Researcher: The target is Neck protein, possibly just one domain of it: MGAVVANPRTFISGIERYEDRLETLFRNKVRRLVSEGMRRLIAKTPVHTGQAVANYVATGGAPYGGPVKAGGDPQKGTNEMPLGPERNRGGAAAEAKATIASVDFSDPYKEFYITNRAPHIGALESGSLPKAPYTPRSPAGMFAITVQELMALLSSGSI

The starting minibinder is: MIYEGPPSLRISPRAIVFFLARVRAEEEDEDEDEDEEEVKAAAKSRKGTRFVAYFLLTGESLSSIAAFLRSRQ

In silico complex, binder last:
Amino acid sequence: MGAVVANPRTFISGIERYEDRLETLFRNKVRRLVSEGMRRLIAKTPVHTGQAVANYVATGGAPYGGPVKAGGDPQKGTNEMPLGPERNRGGAAAEAKATIASVDFSDPYKEFYITNRAPHIGALESGSLPKAPYTPRSPAGMFAITVQELMALLSSGSI
Amino acid sequence: MIYEGPPSLRISPRAIVFFLARVRAEEEDEDEDEDEEEVKAAAKSRKGTRFVAYFLLTGESLSSIAAFLRSRQ
């Protein structure tokens, strides 16, 4: 085992024999990072009108540059104008999952993006929004915290 | 880097490979900095990123990967 396993040509031959499997493993790792990043971003994003949480879009190659969906109209104590399904976390998660299903992961060595073009997304990240009386469920920095969590998953082998 | 700040989180294959190389260096302890930098340098191109990713996924040590890269020069 020893000398043959240590031989650079044996190592290269091993890579060539398993290339399709290694490509699949890396593709799955990239796809899981995108999927888990989306889930964690949605979980951490404050919801009032639902605009921010409803506008996460996954793309490959370039950041999403398309239109921004409007928020719902939160109405106190009634169901007359409820947030639509896509404006709460459950509906947002389902829509975001659909955008991931549309991403082409066949080339996992291109850049992948999760983009949120909601006008106030930067203020939510920095913590300057939401303002009183609204209290967020999570600390500020949904993007930054999600990155730290994804890196921890990657380092532990959980992804 | 995986993160560029709002409005986007970027998941970059080069950043994933750089991070995995760093994790491998920590697992292999101490004097892997030179090998880590050589592996990162190879991963600066798209083709090199794919190649290094394959080596890391097979579980090869940084020293083995770096020795192979040096033998190809």

All structures and binding changes here are computer predictions, not laboratory measurements.

How does the binder fare with P7->S, L9->Y and R50->W? P7 hydrogen-bonds through its backbone to target N116, L9 pairs with target I114 and contacts F143 and V147, and R50 forms salt bridges with target E19 and E23.

Modeller: Predicted binding is far weaker, with no reliable placement. Tyrosine may crowd the leucine's site, and tryptophan cannot form salt bridges, but the effects are inseparable.

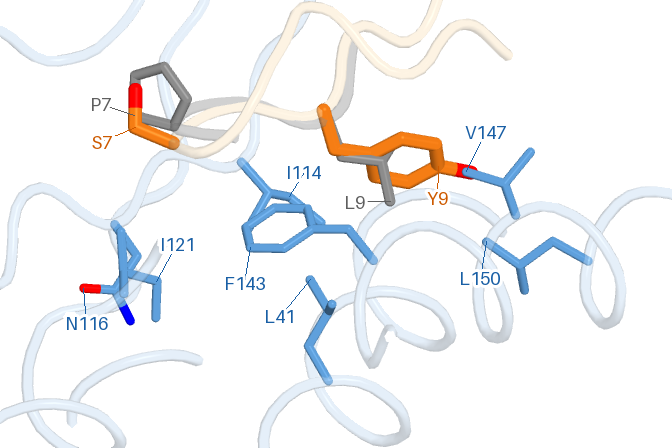
L9->Y and P7->S near target I114, N116 and F143, with old side chains gray, new ones orange and target residues blue. The close-ups each come from a single predicted structure, whose polar contacts are dashed; a bond that most other predictions lack is treated as absent in the text.

Researcher: What about P6->L, A15->W and T58->L? P6 touches target G122, E125 and F143, A15 has no steady partner, and T58 meets target I15 and L22.

Modeller: The modelled interaction gets stronger, making this the current lead. L6 keeps proline's partners, W15 reaches target M151, and L58 rests on target L22. Extra hydrophobic burial may help, though no single change can be credited.

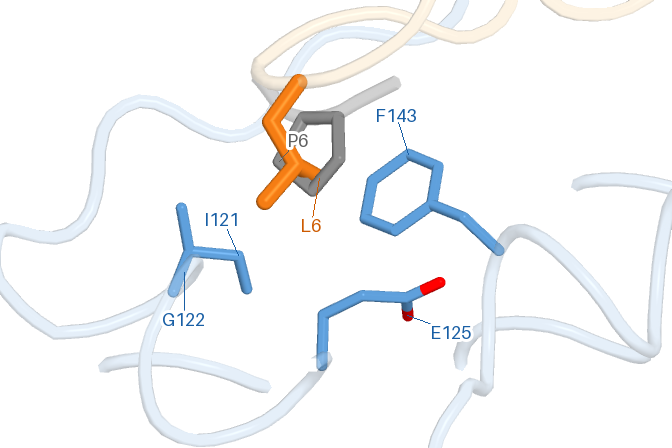
P6->L beside target G122, E125 and F143.

Researcher: Next come P13->D, F19->M and L57->F. On the target, P13 touches F26 and Y109 through E111, F19 touches M151, L154 and S155, and L57 touches L22 and F26.

Modeller: This variant underperforms in silico. F57 adds target L25 and K29, but D13 loses target K110 and E111, and M19 keeps only M151. Binder S12 also loses its hydrogen bond to target E111, which aspartate may repel.

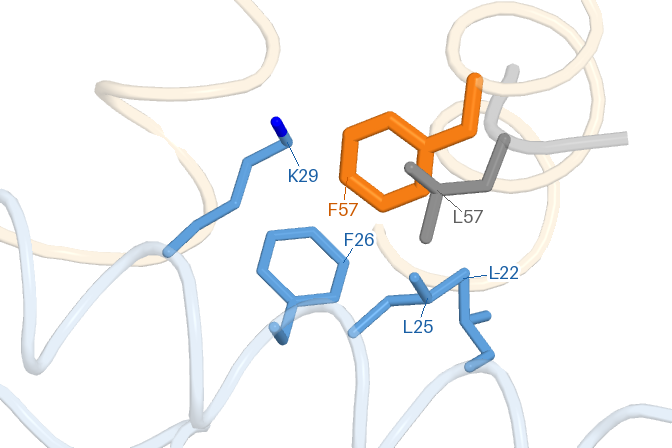
L57->F among target L22, L25, F26 and K29.

Researcher: And F19->E alone, replacing that ring against target M151, L154 and S155?

Modeller: It is expected to enhance affinity and becomes the current lead. E19 still touches target L154, and both it and binder R22 now hydrogen-bond to target S155. That hydroxyl probably favors polar partners.

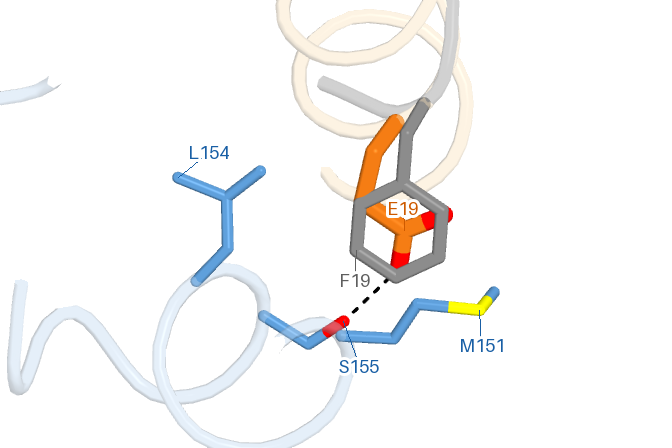
F19->E beside target M151, L154 and S155.

Researcher: What of L6->R, V23->T and F55->Y? L6 now touches target G122 and E125, V23 meets target S155, and F55 lies against target F11 and I15.

Modeller: Together they outperform in silico and give the new current lead. R6 has no steady partner, and T23 stays on target S155. Y55 keeps the ring's contacts and adds a hydrogen bond to the backbone of target I12, a plausible but unisolated contribution.

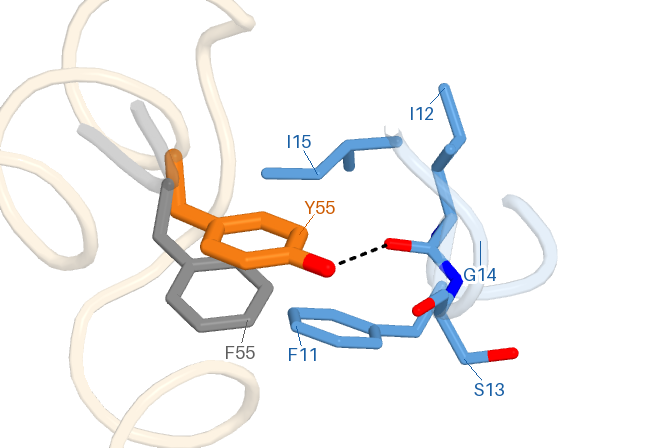
F55->Y beside target F11, I12 and I15.

Researcher: Consider S8->A, F18->K and Y55->F. S8 hydrogen-bonds to target T115, F18 has no regular contact, and Y55 has that bond to target I12.

Modeller: Predicted binding is weaker. A8 and F55 still touch the target, while K18 finds no partner. Removing the hydroxyls removes their hydrogen bonds, which may explain the decline.

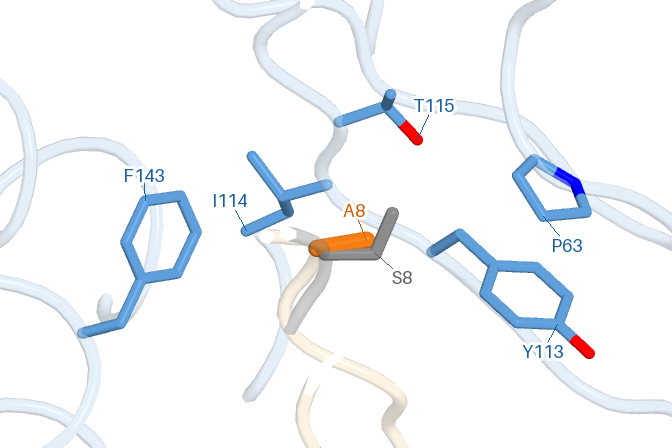
S8->A near target Y113, I114 and T115.

Researcher: How about A53->V, where the alanine sits against target F26?

Modeller: The modelled interaction gets much weaker. V53 still touches F26, but the binder shifts, bringing its R6 near the like-charged target R117. There is probably too little room for valine, whose branching also suits helices less well.

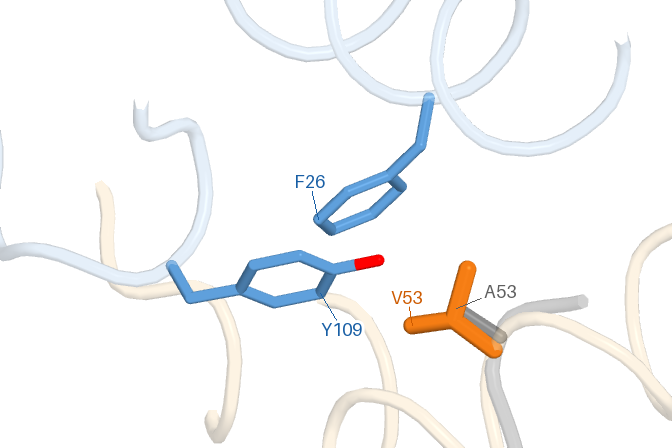
A53->V beside target F26 and Y109.

Researcher: Suppose A53->V, at target F26, comes with R6->L and F51->Y, where neither old residue has a steady target contact?

Modeller: That is expected to reduce affinity sharply, and no dependable arrangement emerges. Valine alone was damaging, so it could account for this.

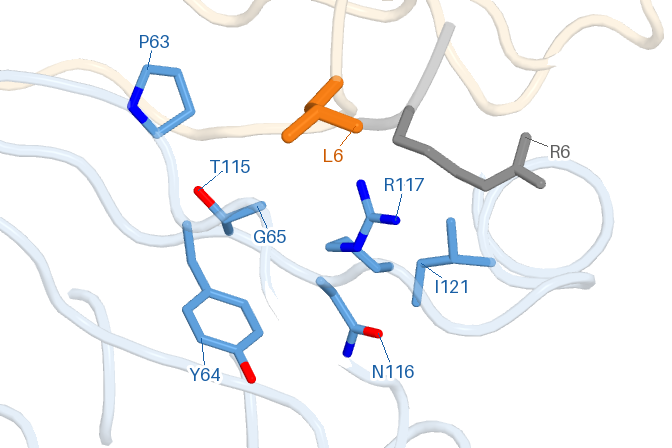
R6->L near target T115, N116, R117 and I121.

Researcher: And F51->Y and A53->V with E19->T instead? Binder E19 touches target L154 and hydrogen-bonds to S155.

Modeller: Predicted binding again falls steeply, leaving the binder's position uncertain. With valine present, this says little about threonine.

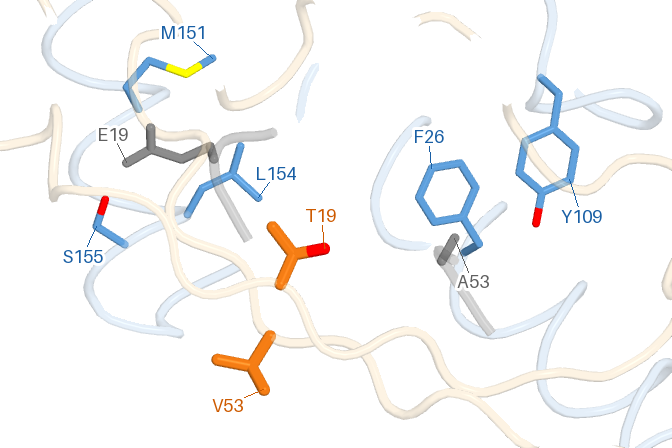
A53->V and E19->T, overlaid on the current lead's pose, near target F26, L154 and S155.

Researcher: What if E19->T accompanies S8->A and Y55->F? The old residues hydrogen-bond to target S155, T115 and I12, respectively.

Modeller: The variant underperforms in silico. Those bonds disappear: T19 retains target L154, A8 only grazes the target, and F55 keeps its ring contacts. Binder T23 gains a hydrogen bond to target S155, apparently not enough to compensate.

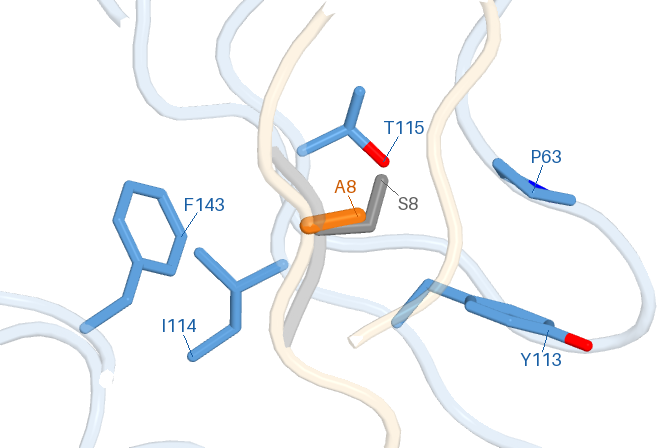
S8->A beside target I114, T115 and F143.

Researcher: What does F51->Y do alone, given that F51 has no steady target partner?

Modeller: The modelled interaction becomes far weaker, and the binder moves. Y51 has no steady partner either, so contacts don't explain it. The hydroxyl might disturb the binder's own packing, and may have contributed to the earlier combinations' losses.

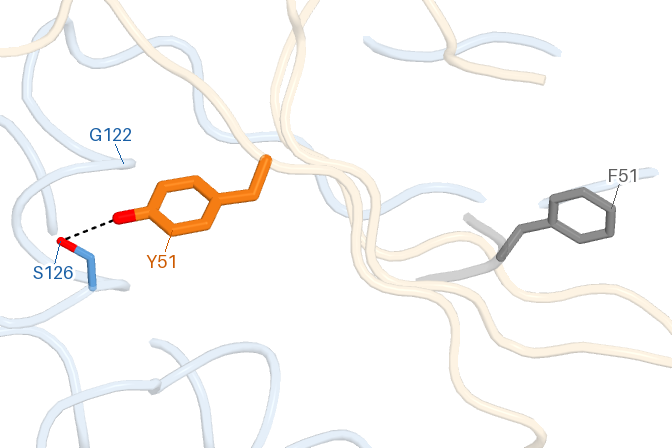
F51->Y, with the previous binder overlaid on the variant's pose, near target G122 and S126.

Researcher: Take R10->V, L57->E and F68->E. R10 forms a salt bridge with target E111 and touches Y113, L57 meets target F26, and F68 meets target F11.

Modeller: Predicted binding is much weaker, without a trustworthy model of the complex. Losing a salt bridge and placing charges against aromatic rings could each be costly.

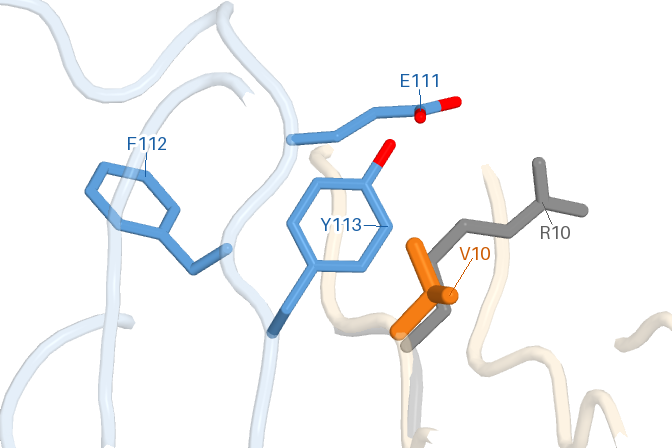
R10->V beside target E111, F112 and Y113.

Researcher: And T23->A, where threonine touches target S155?

Modeller: Expected affinity is about the same, so the current lead keeps threonine. A23 still reaches S155, suggesting the hydroxyl is dispensable here.

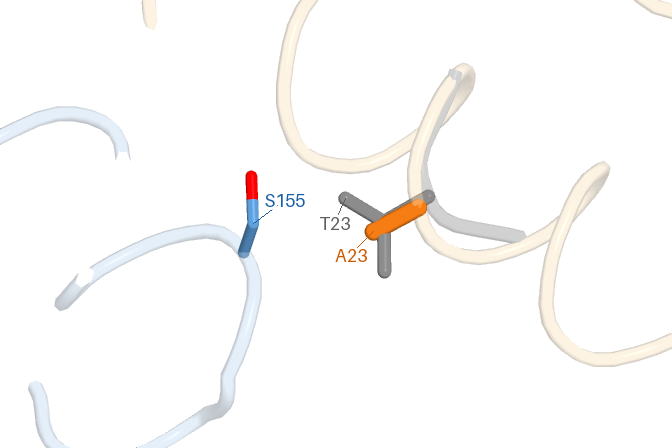
T23->A next to target S155.

Researcher: How do E19->F, E60->R and S64->D fare? E19 hydrogen-bonds to target S155, E60 forms a salt bridge with target R9, and both E60 and S64 touch target F11.

Modeller: They are expected to reduce affinity. F19 regains target M151 but loses the hydrogen bond, R60 gives up the salt bridge, and D64 leaves target F11. The lost polar pairings are a likely cause, consistent with the earlier F19->E result.

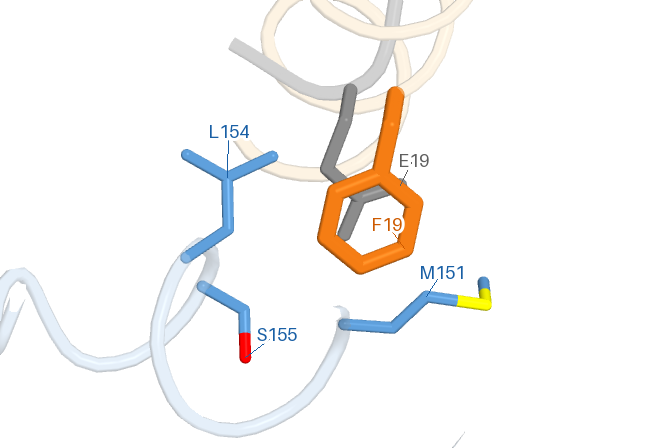
E19->F beside target M151, L154 and S155.

Researcher: What about P7->V, P13->S and I16->Q? On the target, P7 contacts N116 and I121, P13 contacts F26 and Y109 through E111, and I16 contacts F26, L33 and L154.

Modeller: This underperforms badly in silico, with no convincing placement. Glutamine brings polarity into a hydrophobic patch, and replacing the prolines may loosen the binder's shape.

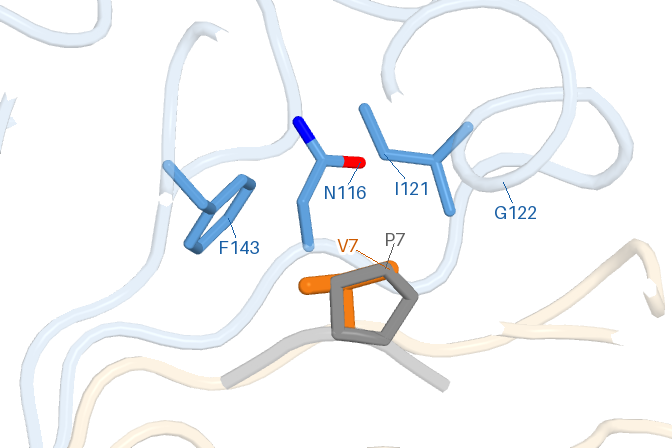
P7->V near target N116, I121 and F143.

Researcher: And Y3->F, I16->F and I65->M? Y3 now lacks a steady partner, I16 sits among target F26, L33 and L154, and I65 just brushes target F11.

Modeller: The modelled interaction weakens greatly, and the binder's position is unresolved. Phenylalanine may be too bulky at 16, though the other changes could matter.

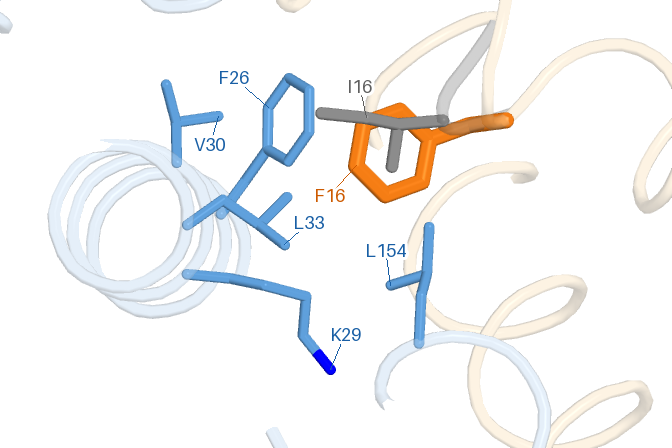
I16->F among target F26, V30, L33 and L154.

Researcher: Which design comes out best overall?

Modeller: The current lead, carrying P6->R, A15->W, F19->E, V23->T, F55->Y and T58->L. Its predicted binding is far stronger than the starting design's, and its interface is modelled with confidence: MIYEGRPSLRISPRWIVFELARTRAEEEDEDEDEDEEEVKAAAKSRKGTRFVAYYLLLGESLSSIAAFLRSRQ

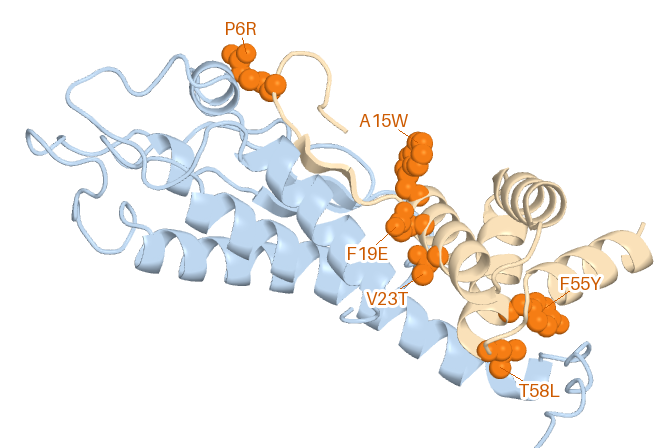
The final complex, with the target pale blue, the binder pale orange and changed side chains as orange spheres.

Researcher: What does this target want from a binder?

Modeller: The predictions favor a strand paired with target F112 and I114, with aliphatic binder L9 and I11 covering neighboring hydrophobic residues. Binder P13, I16, A53 and L57 surround target F26, while L58 and F68 cover target L22 and F11, respectively.

Polar pairings complete the interface: binder E19 with target S155, S8 with T115, R10 with E111, Y55 with I12's backbone, and E60 with R9. Of these, only position 19 was changed alone.

The predictions favor keeping binder 53 small and 51 as phenylalanine, while 23 tolerates alanine. They argue against valine at 53, tyrosine at 51 and, less certainly, polar or bulky replacements in the hydrophobic contacts.